# A nanobody on the helices and loop of ClpS

A phenylalanine sat at the heart of the modelled binding site on ClpS, just where an acidic loop turned into a helix. Beside it ran a second helix, rich in glutamate at one end and hydrophobic at the other. The target was the ATP-dependent Clp protease adaptor protein ClpS from Bacteroidota, and the binder was a 123-residue nanobody.

Target sequence: MNTPHIHIYAAVKPEEEHDVDVLTDVQQPWSLIVWNDEVNTFDWVIETLVDVCGHSEEQAEQCALMIHFKGKYAVKNGDYDTLKPMCDAITERGIGATVETVADK

Starting nanobody: QVQLQESGGGLVQPGGSLRLSCAASGFTLSDDIMNWVRQAPGEGREWVSSITGKKGHIYYADSVKGRFTIARDNVKNTLYLLMDSLKSDDTAVYYCARIDPSMRMNDDESTSWGQGTQVTVSS

The two are predicted to dock like this:
Amino acid sequence: MNTPHIHIYAAVKPEEEHDVDVLTDVQQPWSLIVWNDEVNTFDWVIETLVDVCGHSEEQAEQCALMIHFKGKYAVKNGDYDTLKPMCDAITERGIGATVETVADK
Amino acid sequence: QVQLQESGGGLVQPGGSLRLSCAASGFTLSDDIMNWVRQAPGEGREWVSSITGKKGHIYYADSVKGRFTIARDNVKNTLYLLMDSLKSDDTAVYYCARIDPSMRMNDDESTSWGQGTQVTVSS
Repeated sequence: MNTPHIHIYAAVKPEEEHDVDVLTDVQQPWSLIVWNDEVNTFDWVIETLVDVCGHSEEQAEQCALMIHFKGKYAVKNGDYDTLKPMCDAITERGIGATVETVADK
Repeated sequence: QVQLQESGGGLVQPGGSLRLSCAASGFTLSDDIMNWVRQAPGEGREWVSSITGKKGHIYYADSVKGRFTIARDNVKNTLYLLMDSLKSDDTAVYYCARIDPSMRMNDDESTSWGQGTQVTVSS
């Protein structure tokens, strides 16, 4: 069973130290990356980040600026299971997005 | 016609201060996103600061936060960058840039650029 890295355990029984190390599984933090393109307006990207990611208008504006000036930006970090539905909603709106490991920041 | 003209650059000692100005014409500053972007020799452009249209939300790059202040004067239609505590890493050409947020993000025509003003921080 593939469990997200959702929880931190106190070691209850170290008789299975190798199993206790499983508490560190795992999941590296993920980033929701939004990519610049020649189709979408600033206003549309801002609206999308507010509606989909729950960003404040200020956060969404800053993200849109970074996407524009840097070509892409990590607009949210978190669990894959949290970010993937957001990524799908963004791409459904015609904006390029990927979910990537934080190691690529 | 949209025009942007920067001024106020120069040579300054580390720890010093400068005020950059960007006189704008052909549009209303408060309707658009106004930006300062810098480029050091041999490097790509680095976003510095922005002030957004009607709401006037202000944003800074982490590298300048606490040291630089963006401001605008809507009567003079002029954008400012007040730079304090300057460091050698701040040496660059500084550009004023205007973005029309209703246009496409990756469109050369959505962004208008000034000609730049040189800032040199010399120890």

All structures and binding effects here were computed, not measured. Each design added mutations to the baseline, meaning the best nanobody so far. Residues are numbered sequentially along each chain, without an antibody numbering scheme.

## CDR3 beside the target's F42

Under P101A+N106E, the nanobody's predicted affinity moved downward. Both positions lay in CDR3, the third binding loop. P101 had made backbone hydrogen bonds with the target's F42 and D43, whereas alanine only rested against F42. E106 kept the asparagine's contacts with ClpS N36, D37 and E38. Either the missing bonds or the longer, acidic side chain could have been responsible.

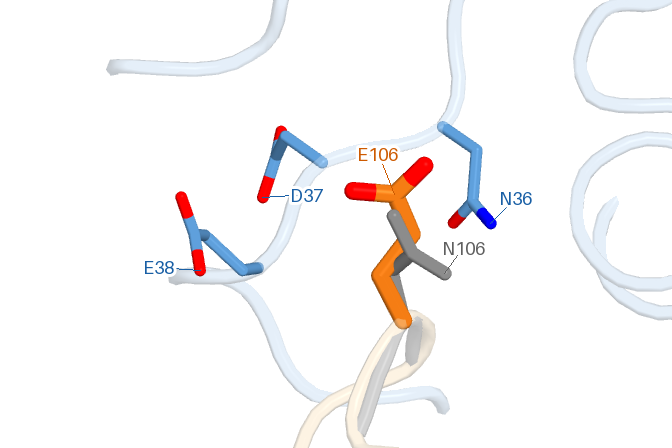
N106E beside target residues N36, D37 and E38, with the old side chain in gray, the new one in orange and the target's residues in blue. Here and below, any dashes link polar atoms that lie close in one sampled model; the description keeps to bonds found in a majority of the models.

With the starting nanobody as the baseline, P101N lowered predicted affinity for ClpS. Asparagine preserved the backbone bonds to the target's F42 and D43 and added a hydrogen bond to D43, so the contacts did not explain the decline. Proline's rigidity may have offered something that a small polar residue could not replace.

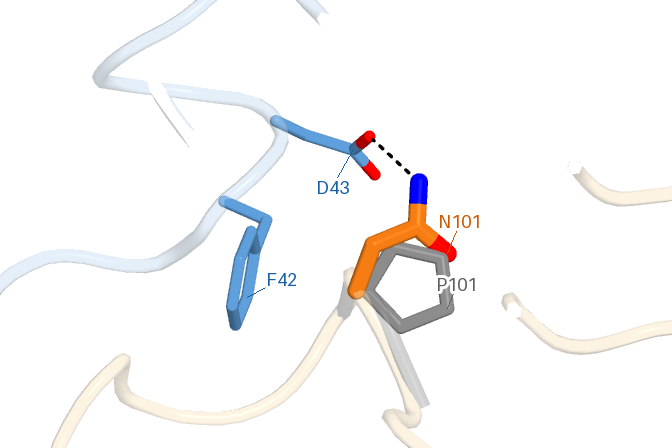
P101N next to the target's F42 and D43.

## The second helix and the acidic loop

Relative to the baseline, S50F weakened the modelled association. This CDR2 serine had sat against the target's L65, and phenylalanine reached E61 and Q62 as well. Although contacts appeared elsewhere too, the nanobody's T52 lost its hydrogen bond to ClpS E61, and its Y59 came away from L65. The ring probably crowded its neighbours.

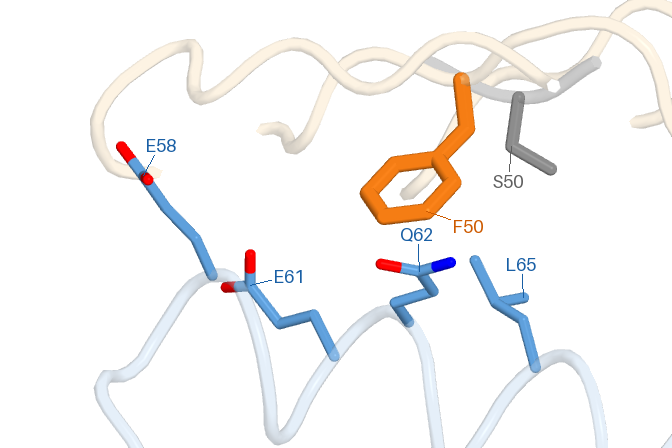
S50F among the target's E58, E61, Q62 and L65.

Under Y59D+M105Y+N106H, predicted affinity fell steeply. In the baseline, the nanobody's Y59 lay along ClpS E58, E61, Q62 and L65, its M105 nestled among T41, F42, V45, A64, I67 and H68, and its N106 followed the acidic loop. The variant could not be placed reliably. An aspartate facing glutamates and a rigid ring in methionine's pocket were both plausible liabilities, but neither was tested alone.

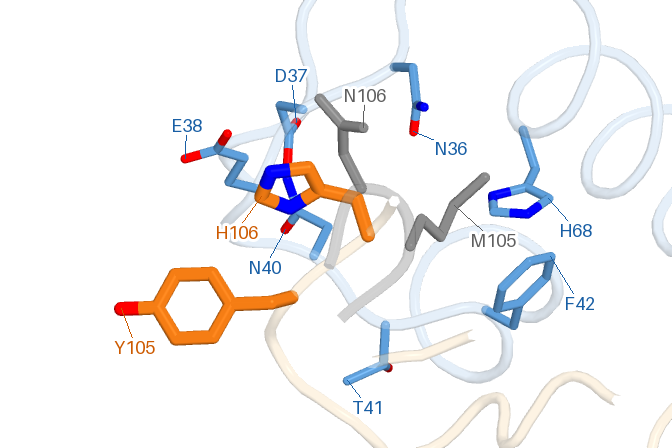
M105Y+N106H laid onto the earlier design's pose, near target residues including D37, N40, F42 and H68.

Against the same baseline, I99F+S102G+R104W reduced the expected affinity. F99 kept isoleucine's contacts with the target's F42 and F69 and added H68, while position 102 stayed at the fringe. W104 lay against ClpS V39, N40 and T41, giving up arginine's contact with E38, and the nanobody's T111 lost its hydrogen bond to H68. Removing a positive charge beside an acidic loop may have contributed.

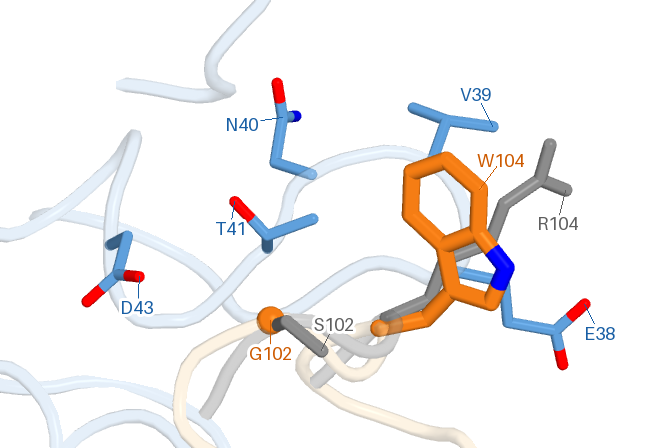
R104W+S102G with the target's E38, V39, N40, T41 and D43.

Relative to the baseline, I99M did not appreciably alter the predicted association, and it was not kept. Methionine touched the target's H68 as well as F42 and F69. The backbone bond to F42 passed from the nanobody's P101 to its M103, and other polar contacts came and went. The gains and losses apparently balanced.

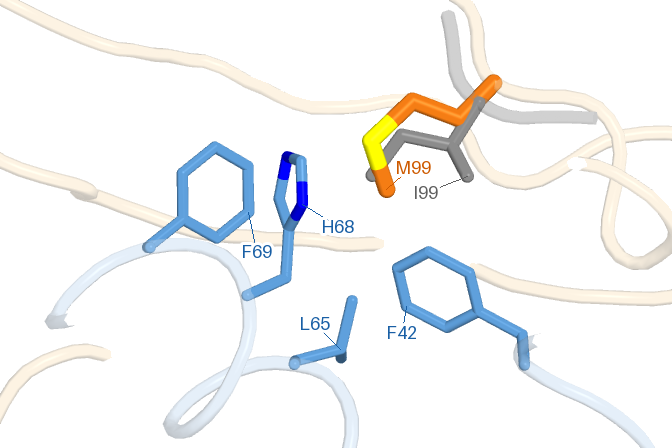
I99M near the target's F42, L65, H68 and F69.

Under Y59Q+I99A+S102K, computed affinity dropped sharply, and no dependable pose emerged. The nanobody's S102 had only grazed ClpS, but its Y59 had hydrogen-bonded to the target's E58 and E61, and its I99 had covered F42 and F69. Replacing the ring and shortening the isoleucine probably removed too much packing at once.

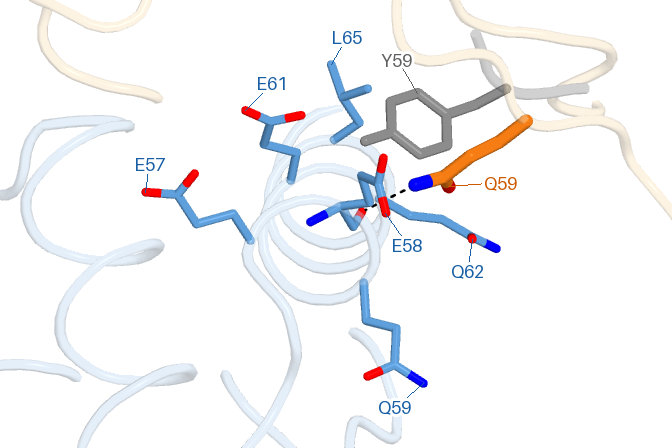
Y59Q facing target residues including E58, E61, Q62 and L65.

With the baseline unchanged, S50Y+H57K+S102T greatly lowered predicted affinity. The nanobody's H57 had leaned on the target's E58 and hydrogen-bonded to E61, but the variant's position was too uncertain to show what lysine did instead. Crowding by tyrosine near ClpS L65 would fit the earlier S50F result, though the other mutations could have shared the blame.

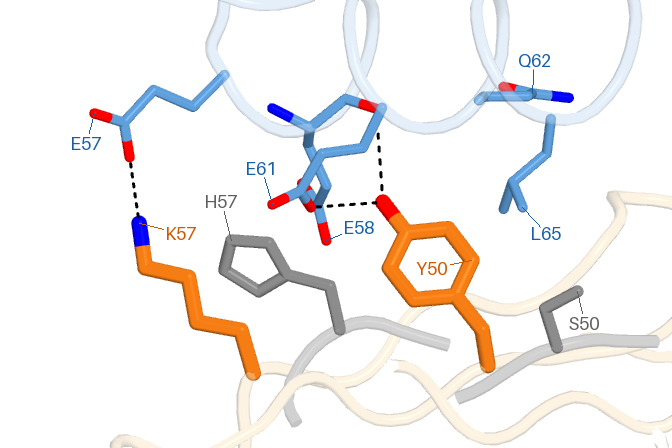
S50Y+H57K beside the target's E57, E58, E61, Q62 and L65.

## Around the target's F42 and D43

Compared with the baseline, I33L+P101Q weakened the modelled association. In CDR1, leucine settled against the target's F42 and L65, which isoleucine had only brushed. Q101 touched F42 but lacked proline's backbone bonds, and the nanobody's T52 and T111 lost their hydrogen bonds to ClpS E61 and H68. The extra packing seemed too little to cover those losses.

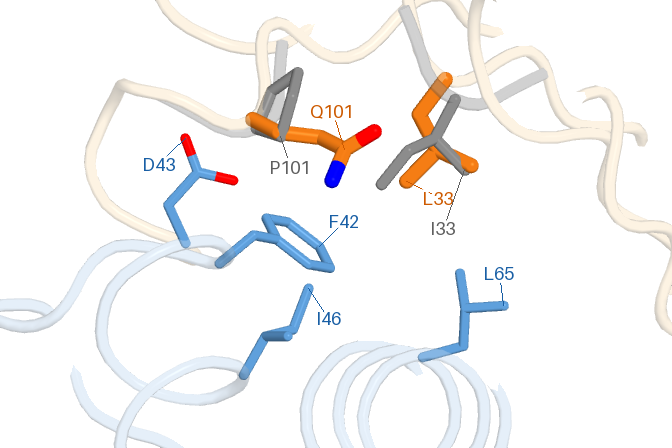
P101Q+I33L with the target's F42, D43, I46 and L65.

Under P101R+M105V, expected affinity moved downward. There was no trustworthy pose from which to read new contacts. Valine is shorter than methionine and branches close to the backbone, so it may have failed to fill the pocket between the target's F42 and H68. Arginine might also have disturbed the backbone bonds that proline had made.

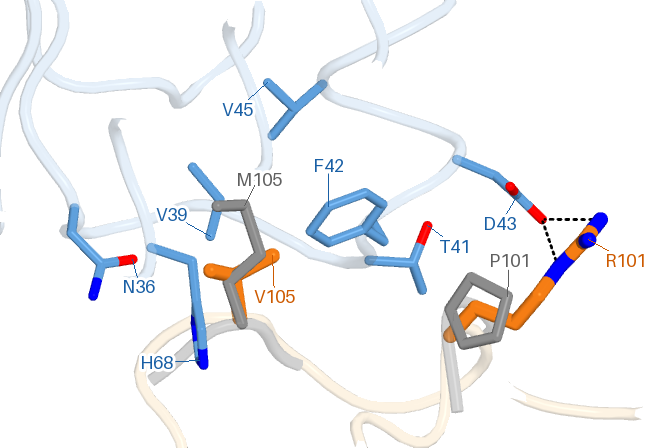
M105V+P101R near target residues including F42, D43, V45 and H68.

With the starting nanobody still the baseline, P101R+M103T+M105V lowered predicted affinity. R101 traded proline's backbone bonds for salt bridges with the target's D43 and E61, while position 103 remained marginal. V105 had none of methionine's pocket contacts and merely skimmed ClpS D37. Favourable charge pairing apparently could not make up for the lost packing and backbone bonds.

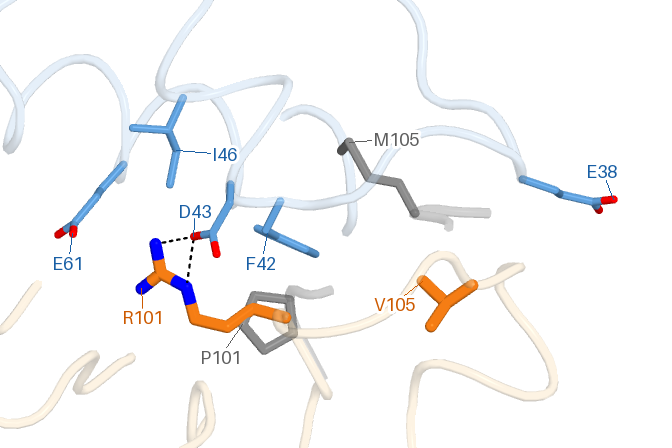
M105V+P101R with the old binder laid onto the new pose, beside the target's E38, F42, D43, I46 and E61.

Relative to the baseline, S50G+S102D weakened the computed association. The binding geometry was uncertain, leaving only chemical guesses. Glycine removed the small side chain that had met the target's L65, and aspartate put a negative charge at a position bordering the target's D43.

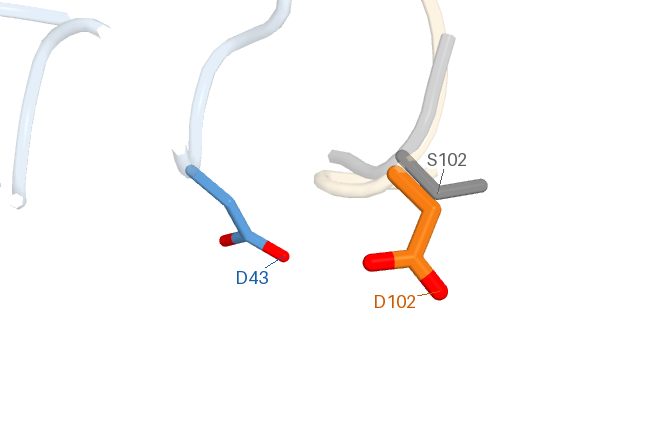
S102D next to the target's D43.

Under P101Y+M103A, predicted affinity moved upward, and this design became the baseline. Y101 retained the backbone bonds to the target's F42 and D43, while its side chain packed against I46 and E61 and hydrogen-bonded to E61. A103 formed a backbone bond with ClpS F42, which methionine had hardly touched. The nanobody's H57 and T111 lost hydrogen bonds, and its N106 gained one to the target's N36.

Of the replacements modelled at position 101, tyrosine alone was seen to combine the original backbone bonds with new hydrophobic packing. That offered a likely explanation, although its effect was never separated from the alanine's.

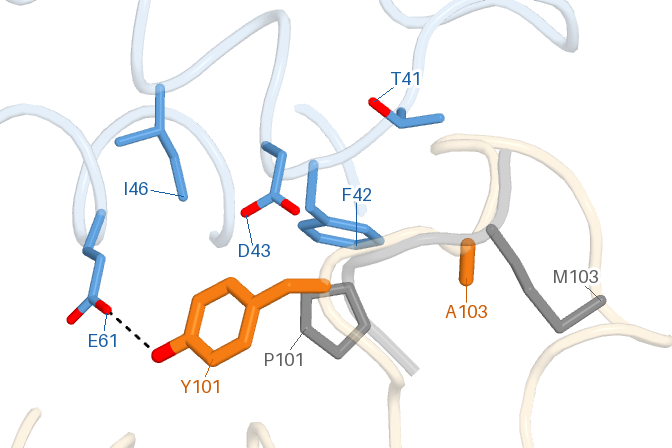
P101Y+M103A among the target's T41, F42, D43, I46 and E61.

## CDR2 and the target's glutamates

With that design as the baseline, T52S raised predicted affinity and was carried forward. Serine kept the hydrogen bond to the target's E61 without threonine's packing against it, and the nanobody's I33 shifted its contact from ClpS F42 to L65. Dropping a methyl group may have let the surfaces settle together, but the contacts gave no clear reason for the gain.

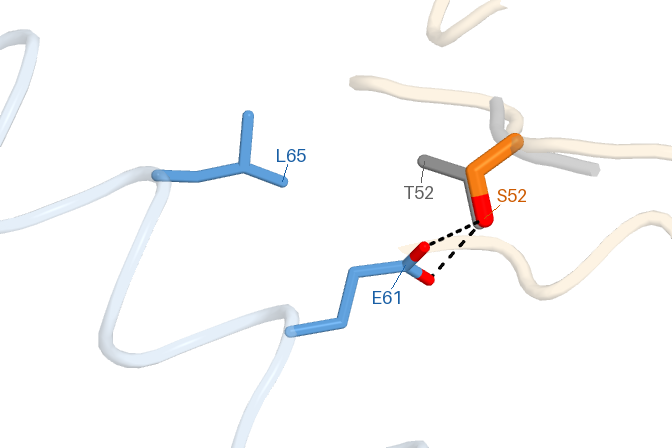
T52S beside the target's E61 and L65.

Relative to the new baseline, I58Y+S102Q left the modelled association about the same, and neither mutation was kept. Nanobody position 58 made no lasting contact with ClpS as either residue, and Q102, like serine, only brushed the target's T41 and D43. The salt bridge from the nanobody's K55 to ClpS E57 disappeared without an evident net cost.

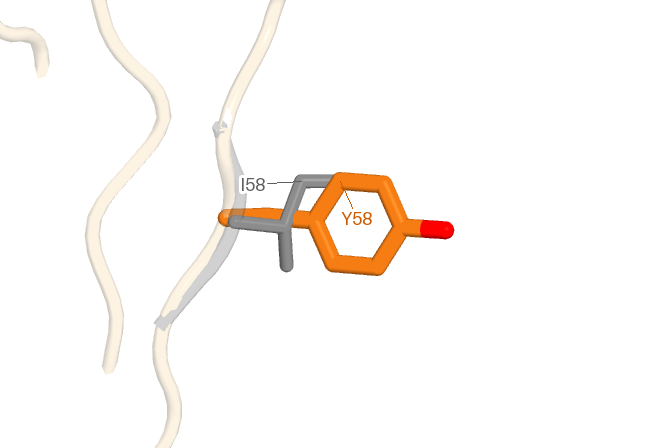
I58Y, with no target residue close enough to be drawn.

## The edges of the interface

Under D32Y+N106D+T111I, predicted affinity rose, and all three mutations joined the baseline. D106 held the same loop as asparagine had, with a hydrogen bond to the target's N36 and a backbone bond to D37, despite the like charge of nearby E38. Nanobody position 32 had no stable contact before or after, and position 111 still only grazed ClpS H68. The contacts did not reveal which mutation helped, or why.

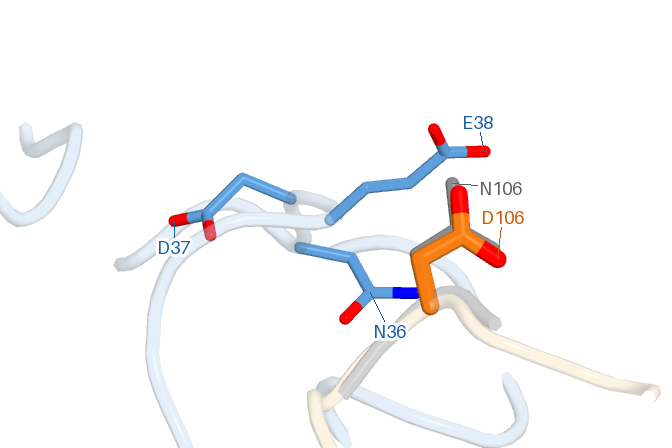
N106D against the target's N36, D37 and E38.

Against this updated baseline, H57R+R104T+D106L greatly lowered expected affinity. R57 gained a salt bridge with the target's E61, while the nanobody's K55 lost its own with ClpS E57. T104 and L106 still lay along the acidic loop, but arginine's charge and aspartate's hydrogen bond to the target's N36 were gone. Leucine may have suited that polar surface poorly, though such modest contact changes hardly accounted for so large a drop.

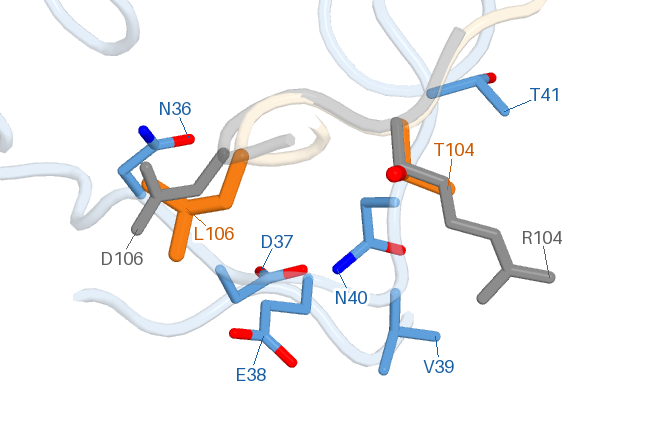
D106L+R104T with the old binder laid onto the new pose, along target residues N36 through T41.

Relative to the baseline, I33Q+Y59W weakened the predicted association. Q33 exchanged packing on the target's L65 for a hydrogen bond to Q62. W59 still touched ClpS E58 and Q62, but lost tyrosine's hydrogen bonds and its contacts with E61 and L65. The nanobody's S52 switched from the target's E61 to E58, and its I99 left F69, suggesting that the binder had slipped along the helix.

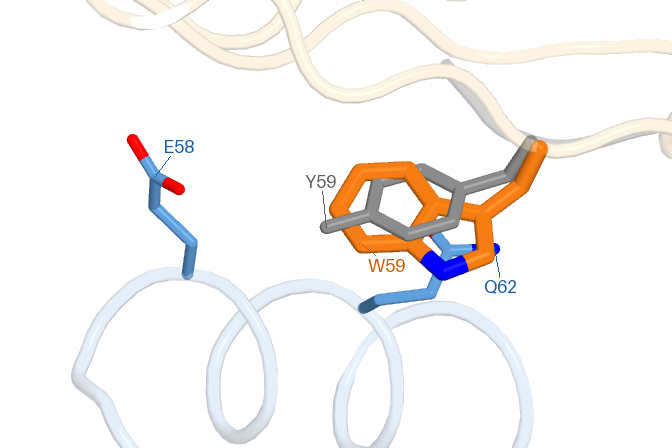
Y59W with the old binder laid onto the new pose, beside the target's E58 and Q62.

## The whole interface

The best design carried D32Y+T52S+P101Y+M103A+N106D+T111I. It was predicted to bind far better than the starting nanobody, and its interface was modelled with confidence.

Final nanobody: QVQLQESGGGLVQPGGSLRLSCAASGFTLSDYIMNWVRQAPGEGREWVSSISGKKGHIYYADSVKGRFTIARDNVKNTLYLLMDSLKSDDTAVYYCARIDYSARMDDDESISWGQGTQVTVSS

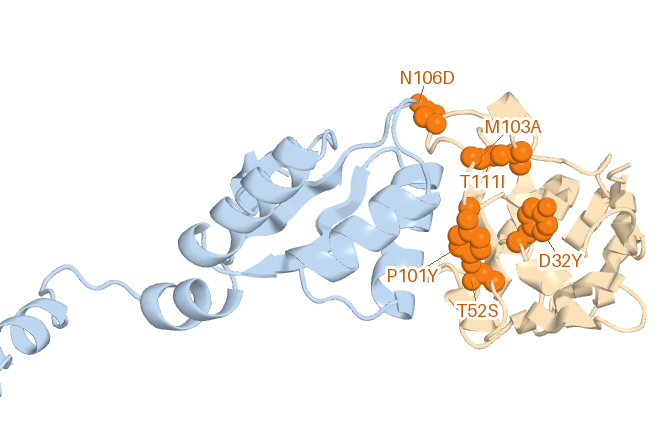
The final complex, with ClpS in pale blue, the nanobody in pale orange and the side chains that differ from the start as orange spheres.

In CDR3, the predictions favoured backbone hydrogen bonds to the target's D37, N40, F42 and D43, supported by well-fitted side chains. That meant a long, flexible methionine at 105 in the pocket beside ClpS F42, and tyrosine at 101, paired with alanine at 103, reaching the target's I46 and E61. Isoleucine or methionine served at 99, joining the nanobody's N35, V37 and W47 around ClpS F69. Along the acidic loop, the best design had arginine at 104 and a short, polar aspartate at 106.

In CDR2, the predictions favoured small serines at 50 and 52 and a tyrosine at 59 that could both pack along the second helix and hydrogen-bond to its glutamates. They argued against a bulky ring at 50 or asparagine at 101. Less directly, since the mutations came in groups, they also discouraged replacing the nanobody's Y59 or M105, shrinking its I99 or removing the charge at 104. New salt bridges to this acidic target were not enough to improve predicted binding when established contacts were lost along the way.